# Fitting a helical minibinder to Immunity protein 26

The site on Immunity protein 26, a protein from Pseudomonadota, posed a problem of mixed chemistry. Exposed methionine, proline, phenylalanine and leucine side chains lay among arginines and glutamates, so a binder had to cover oily surface while accommodating the charges around it. The structures and binding effects described here were all inferred by computation, and none was observed experimentally.

Target sequence: MNGARVTKNGSSRRQAPRAGDVFAIPLRARGYGFGRLLYLDGRWRLAEFFACFRKTPEFSNDILEAHRAMPVHNIVTLPIESGDWPVVARNTDVSSIDLESLKFYRGLKGARSSVELNGTSEAITEQAAANMASSMPQFPEYISDVLFEKLDELGITNAD

Starting minibinder, 85 residues: MDPRERRDILEEFRDFFKDQVRNAPKIEPEDFISGLQSNGHSLKRYGFNEELEELKNARTREEALKVALKVIKKIEEILEREERR

Predicted starting complex, target first:
Amino acid sequence: MNGARVTKNGSSRRQAPRAGDVFAIPLRARGYGFGRLLYLDGRWRLAEFFACFRKTPEFSNDILEAHRAMPVHNIVTLPIESGDWPVVARNTDVSSIDLESLKFYRGLKGARSSVELNGTSEAITEQAAANMASSMPQFPEYISDVLFEKLDELGITNAD
Amino acid sequence: MDPRERRDILEEFRDFFKDQVRNAPKIEPEDFISGLQSNGHSLKRYGFNEELEELKNARTREEALKVALKVIKKIEEILEREERR
């Protein structure tokens, strides 16, 4: 007697995020922006964001050649894991990016400091902090809003 | 949510609030209160709604500081429980 159980598997998004993953971000129900994971270690989950906007969430190599729309951000990767931000390419080359030179601000107005991946930290001015992203992990709705705003400022939110 | 990412996020907020408690004398009360509110908002995802409401109602540096200490303590309790698993 074969009591074989048929297991129905839908599409799975359980693959762990990795450096070199390029992911698509649905923006305002109008199209997609794109980001790439650069570094995943400890509390750091760093991504860059490309100055491009497409009608579909499909990878092409010219995405990687675009300028960057905003500074590298520390992010919450939950939507990548869930598939809300689908991975559209894997194993892209991130070796040329100088991660050790990245600086993020920490703290509140009046007591800002910079922080680097190696833990180096120093007090900074508000003017210096204005050129940095926060070291705090940024949630998906914030990333989506800021990315769309930057793409719109560049005049490229008219997807073909 | 990945338990590791949840832990990393909570550790980042714990360190953030500890730093601001330490820095409170250097920060104008208005900036301290509003900064804790805006940076702490995301904690609503982690069961801190009561603390966030108290922070919204804080009117002095001292009131906001008390809430920050409660947040730190609650995060530390969560992290300690998860380490014992």

In the starting model, the binder's first helix ran from the target's Arg45 and Val76, past Met136, to Leu108. Its third helix lay against the target's Phe139. Each candidate was made from the best design so far and compared with it, and all mutations were in the binder.

## 1. E12S, F16L, F32W

The binder was altered by E12S, F16L and F32W, and its predicted grip loosened. The pose shifted too. Binder Glu12 had paired with target Arg43 and touched Met136 and Pro137, whereas serine hydrogen-bonded to Glu141. Binder residue 16 left target Leu108 and Met136 for Phe139, and the new tryptophan found no steady partner. Shortening two contact residues may have unseated the first helix.

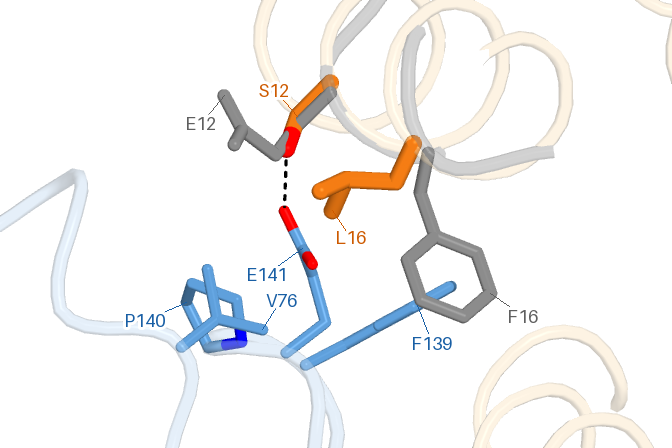
E12S and F16L near target Phe139 and Glu141, with the old binder laid onto the new pose, old side chains gray, new ones orange and target residues blue. These views use one predicted model apiece and draw its polar contacts as dashes; the description keeps to bonds found in a majority of the models.

## 2. E5H, D8Q, D19E

Benchmarked against the best design so far, the candidate with E5H, D8Q and D19E ranked about equally for predicted binding. Binder His5 replaced glutamate's salt bridge to target Arg45 with a hydrogen bond and removed a like charge near Glu81. Binder Gln8 gave up another bridge to that arginine and bonded to the target's Gly42 backbone, while the longer Glu19 paired with target Arg106. Gains and losses may have cancelled, and the starting design stayed.

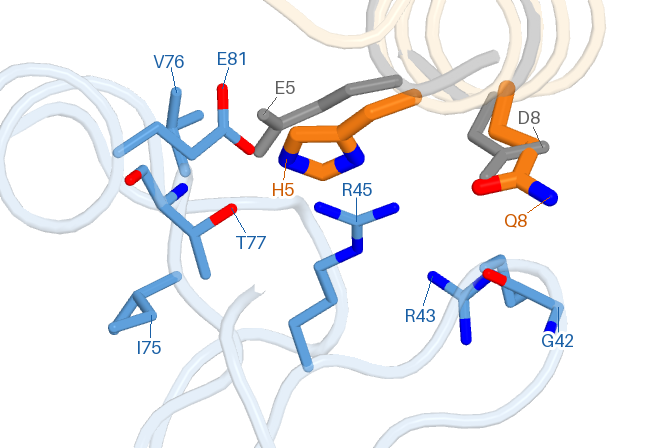
E5H and D8Q near target Gly42, Arg45, Thr77 and Glu81.

## 3. E11D, E12L, F13L

With E11D, E12L and F13L, predicted engagement faded sharply. The complex could not be modelled reliably, so the new contacts were unknown. Binder Glu11 and Glu12 had both engaged target Arg43, and binder Phe13 had rested on target Met136. Disturbing these neighbours together may have cost both polar and nonpolar support.

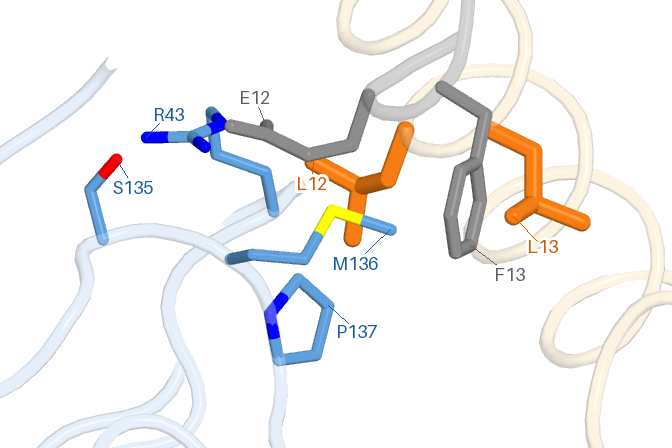
E12L and F13L near target Arg43, Met136 and Pro137.

## 4. R4K, E5M, E12K

According to the structural model, R4K, E5M and E12K greatly decreased binding. Binder Met5 reached target Leu78 but could not keep glutamate's salt bridge to Arg45 or its hydrogen bonds to Thr77. Binder Lys12 bonded to the target backbone yet put positive charge beside Arg43, as binder Lys4 did beside target Arg45. Repulsion and lost polar bonds were plausible causes.

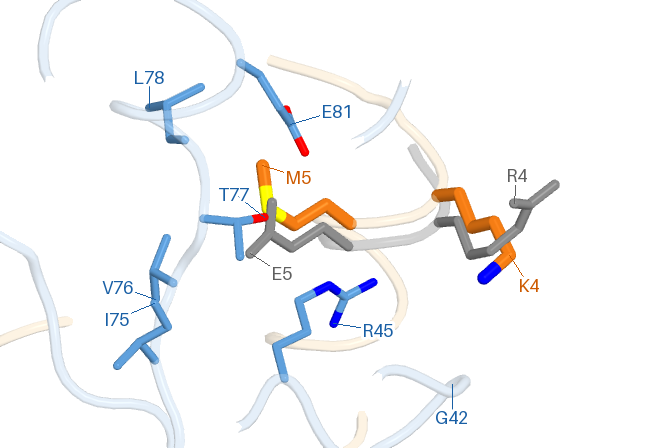
E5M and R4K near target Arg45, Thr77 and Leu78.

## 5. E5L, Q20M, G35M

The mutations E5L, Q20M and G35M seemed to hurt predicted binding badly. No dependable pose emerged. Leucine could not supply binder Glu5's polar bonds to target Arg45 and Thr77, and the methionines altered two positions beside target Leu108, where Gly35 may have left little room.

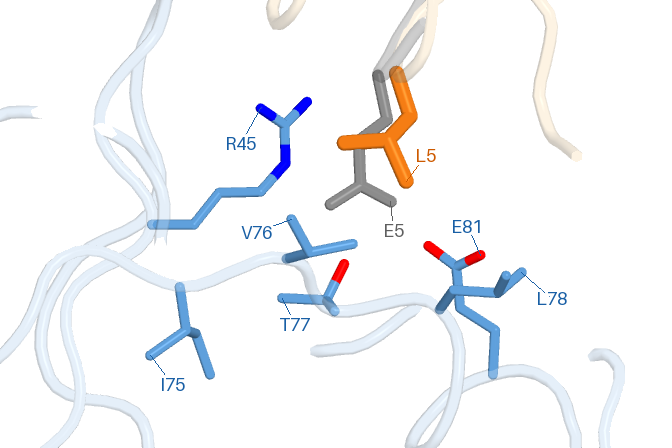
E5L near target Arg45 and Thr77, with the candidate laid onto the earlier design's pose.

## 6. E5H, E12A, I78L

E5H, E12A and I78L rendered the binder more potent in the prediction. Binder His5 again hydrogen-bonded to target Arg45 and the Thr77 backbone without placing an acid near Glu81. Binder Ala12 lost the bridge to target Arg43 but still touched Met136 and Pro137, a nonpolar patch that may suit a methyl group better than a carboxylate. Binder Asp2 picked up a bridge to target Arg45 as Asp8 lost one, and binder residue 78 stayed off the interface.

No mutation could be credited alone, particularly as His5 had also appeared in the neutral candidate 2. All three were carried forward in the new best design so far.

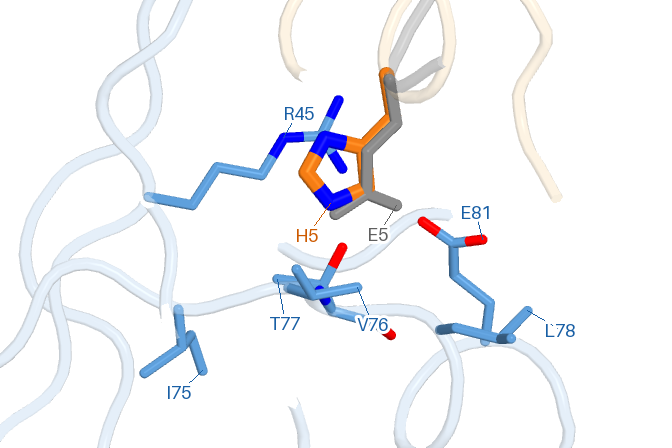
E5H near target Arg45, Val76, Thr77 and Glu81.

## 7. I9L, F13S

The binder received I9L and F13S, which loosened its modelled grip. Binder Leu9 kept target Val76 and added Pro137. Binder Phe13 had spanned target Met136 and Phe139, but serine only grazed the methionine. Uncovering that oily surface was the likelier cost.

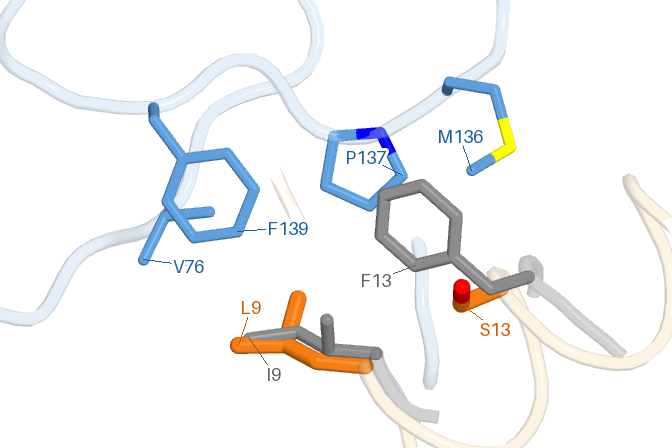
I9L and F13S near target Val76, Met136, Pro137 and Phe139.

## 8. F13I, N23Q, Y46L

The candidate carrying F13I, N23Q and Y46L ranked far below the best design so far for predicted binding. Binder Ile13 still reached target Met136 and Phe139, although neighbouring Ala12 lost the methionine. Binder residue 23 drew away from target Ala111, and residue 46 lost its faint contact with Phe139. A branched side chain may have fitted less well than the flat ring, but these modest changes did not fully explain the drop.

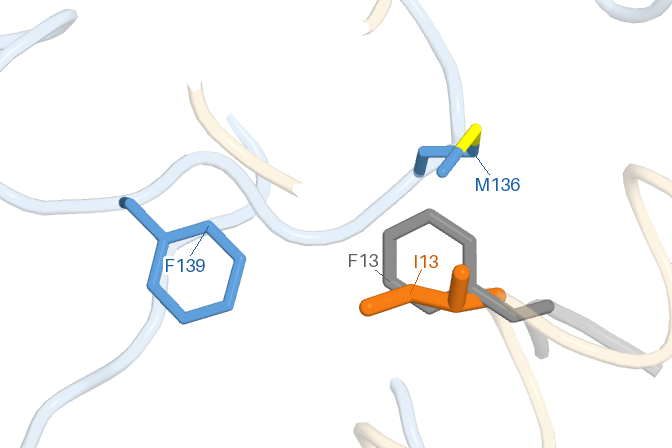
F13I near target Met136 and Phe139.

## 9. M1G, A12L

After M1G and A12L, engagement was predicted to fade markedly. Glycine removed the binder side chain that had covered target Leu78. Binder Leu12 kept target Pro137 but exchanged Met136 for Arg43, suggesting that it did not fit where alanine had sat. Binder Asp2 also came near the like-charged target Glu81.

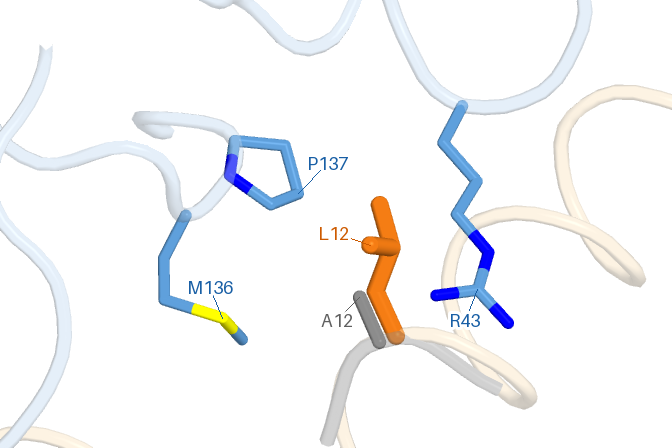
A12L near target Arg43, Met136 and Pro137.

## 10. S42G, Y46L

In the structural model, S42G and Y46L increased binding. Neither new residue did more than brush target Phe139, which binder Ser42 had contacted more fully. The gains appeared nearby, where binder Asn39 met target Met136 and binder His41 settled against target Glu141 and Tyr142. Smaller side chains may have let the third helix and its preceding loop sit closer.

Y46L had also been part of the much weaker candidate 8, so its own contribution was unclear. Both mutations were kept, giving a new best design so far.

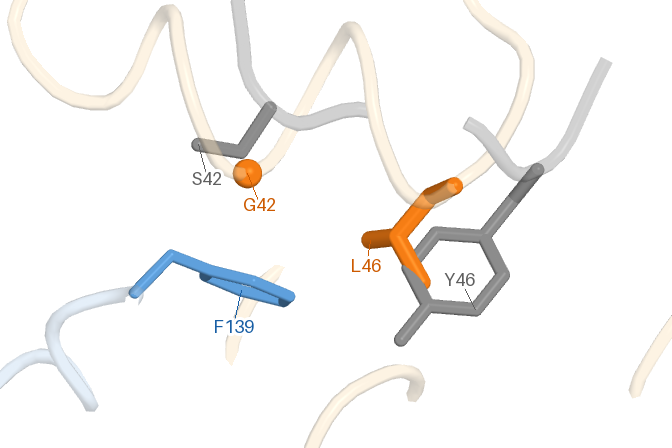
S42G and Y46L near target Phe139.

## 11. I9F, A12M

The pair I9F and A12M appeared very harmful to computed binding. Binder Phe9 added target Leu78 to its contacts with Val76 and Phe139, while binder Met12 left target Met136 for Arg43. Binder His5 shifted toward target Leu78 and Glu81, and binder Asp2 lost its bridge to target Arg45. The extra bulk probably displaced the start of the helix.

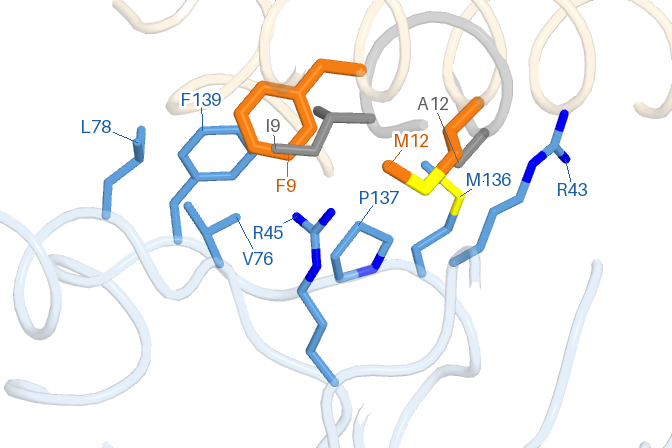
I9F and A12M near target Arg43, Val76, Leu78, Met136 and Phe139.

## 12. H5V, A12Y

H5V and A12Y were predicted to leave the binder far less potent than the best design so far. Binder Val5 touched only target Leu78, forfeiting histidine's hydrogen bonds to Arg45 and Thr77. Binder Tyr12 kept target Met136 and Pro137 and added Ser135, but binder His41 lost target Glu141 and Tyr142. The ring may have propped the partners apart.

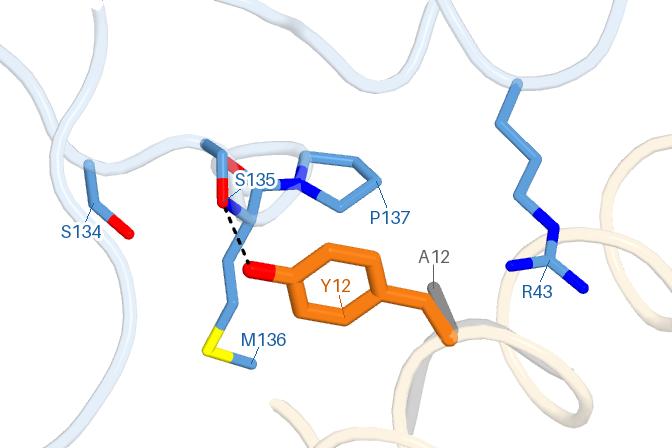
A12Y near target Ser135, Met136 and Pro137.

## 13. D31R, L36F, G42E

The binder was changed by D31R, L36F and G42E, and its computed grip loosened greatly. Binder residue 31, now positive, withdrew from target Lys109, and Phe36 only skimmed target Leu108, as leucine had. Binder Glu42 pressed a charged side chain against target Phe139. Binder Ile9, Glu11 and Phe16 lost target Phe139, Arg43 and Leu108 respectively, suggesting that the disturbance spread along the first helix.

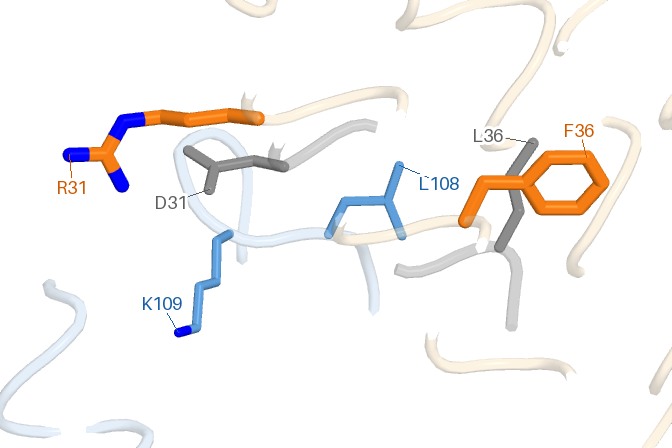
D31R and L36F near target Leu108 and Lys109.

## 14. H5E, I27P

Set against the best design so far, the candidate with H5E and I27P ranked far lower for predicted binding. Binder Glu5 regained its bridge to target Arg45, along with its unfavorable proximity to Glu81. Binder Ile27 had covered target Leu108 and Ala111, but proline scarcely reached the surface, and binder Asn23 also lost Ala111. Proline's rigid ring may have reshaped this loop, although the reversion at position 5 could share the blame.

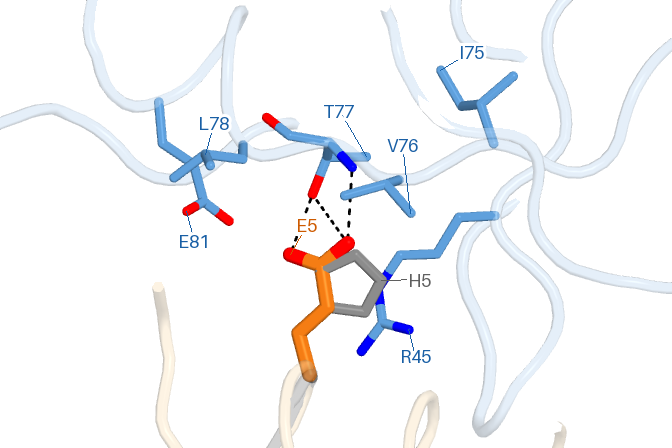
H5E near target Arg45, Thr77 and Glu81.

## 15. F13Y, L36F, R45G

With F13Y, L36F and R45G, modelled engagement weakened. Binder Tyr13 kept target Met136 and Phe139 and hydrogen-bonded to the Pro137 backbone, while binder Phe36 this time lay against target Leu108. However, the binder's Arg45 had both covered target Phe139 and paired with Glu141, and glycine did neither. Binder Lys44 took over the salt bridge, so lost cover or a less stable helix may have mattered more.

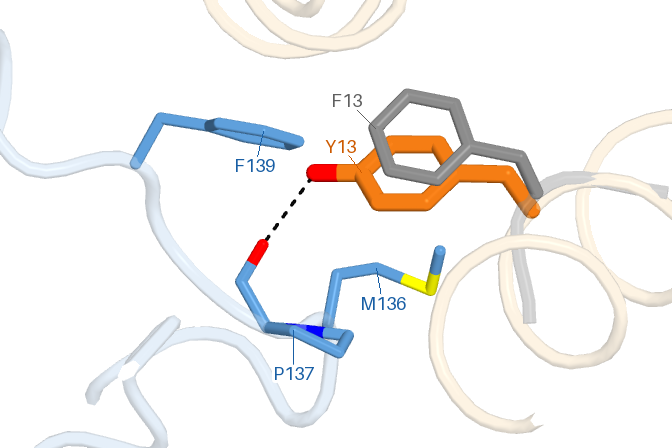
F13Y near target Met136, Pro137 and Phe139.

## 16. A12Y, L36N, R45E

The structural model indicated that A12Y, L36N and R45E strongly decreased binding. Binder Tyr12 hydrogen-bonded to target Ser135 and the Met136 backbone, but binder His41 again lost target Glu141 and Tyr142. Binder Asn36 remained marginal to target Leu108. Binder Glu45 still touched target Phe139 but faced Glu141 with a like charge. Crowding and repulsion probably outweighed the new bonds.

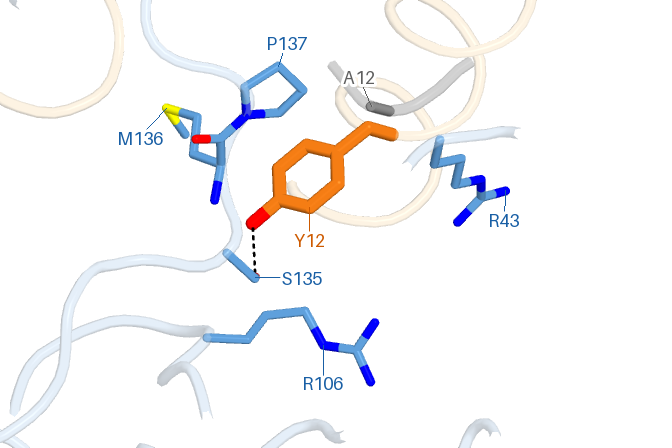
A12Y near target Ser135, Met136 and Pro137.

## 17. D2T, A12S

The mutations D2T and A12S seemed to matter little for predicted binding. Binder Thr2 gave up the bridge to target Arg45, and binder Ser12 kept target Pro137 while losing Met136. That bridge therefore looked dispensable, and serine appeared small enough here, although it had accompanied a loss among the different mutations of candidate 1. Neither change was retained.

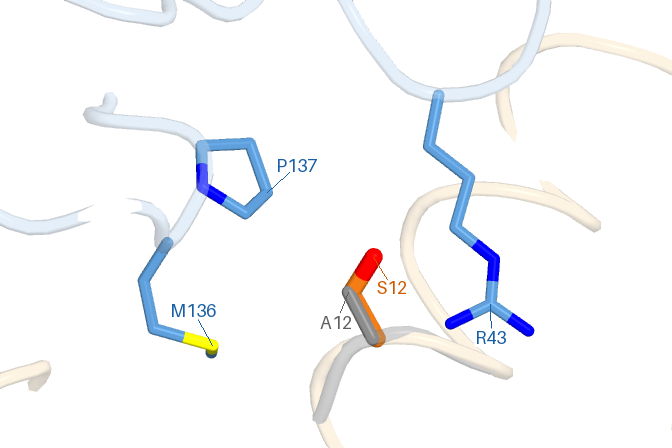
A12S near target Arg43, Met136 and Pro137.

## The final design

Candidate 10 was the best overall. It carried E5H, E12A, S42G, Y46L and I78L, had a confidently modelled interface, and was predicted to bind far better than the starting design.

Final sequence: MDPRHRRDILEAFRDFFKDQVRNAPKIEPEDFISGLQSNGHGLKRLGFNEELEELKNARTREEALKVALKVIKKIEELLEREERR

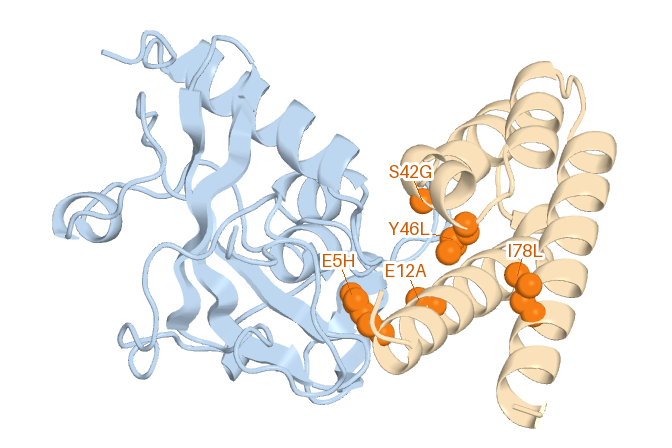
The whole final complex, with the target pale blue, the binder pale orange and side chains that differ from the start as orange spheres.

## What the predictions favor at this site

Every candidate combined mutations, so these preferences remained inferences. The predictions favored nonpolar cover for the target's Val76, Met136, Phe139 and Leu108, supplied by binder Ile9, Phe13, Phe16 and Ile27, with Met1 over target Leu78. Shrinking these residues accompanied weaker predicted binding.

Binder position 12, facing target Met136 and Pro137, appeared to need a small side chain such as alanine, and every candidate with leucine, methionine, lysine or tyrosine there fared much worse. Glycine at binder position 42, together with leucine at 46, suited the approach to target Phe139.

At binder position 5, the predictions favored a side chain such as histidine, able to hydrogen-bond to target Arg45 and Thr77 without repelling Glu81. Around the edges, the final model paired binder Glu11 and Asp15 with target Arg43, binder Asp19 with target Arg106, and binder Arg45 with target Glu141. The changes to avoid were bulk at binder position 12, nonpolar residues at 5, and new like charges facing the target's Arg43, Arg45, Lys109 or Glu141.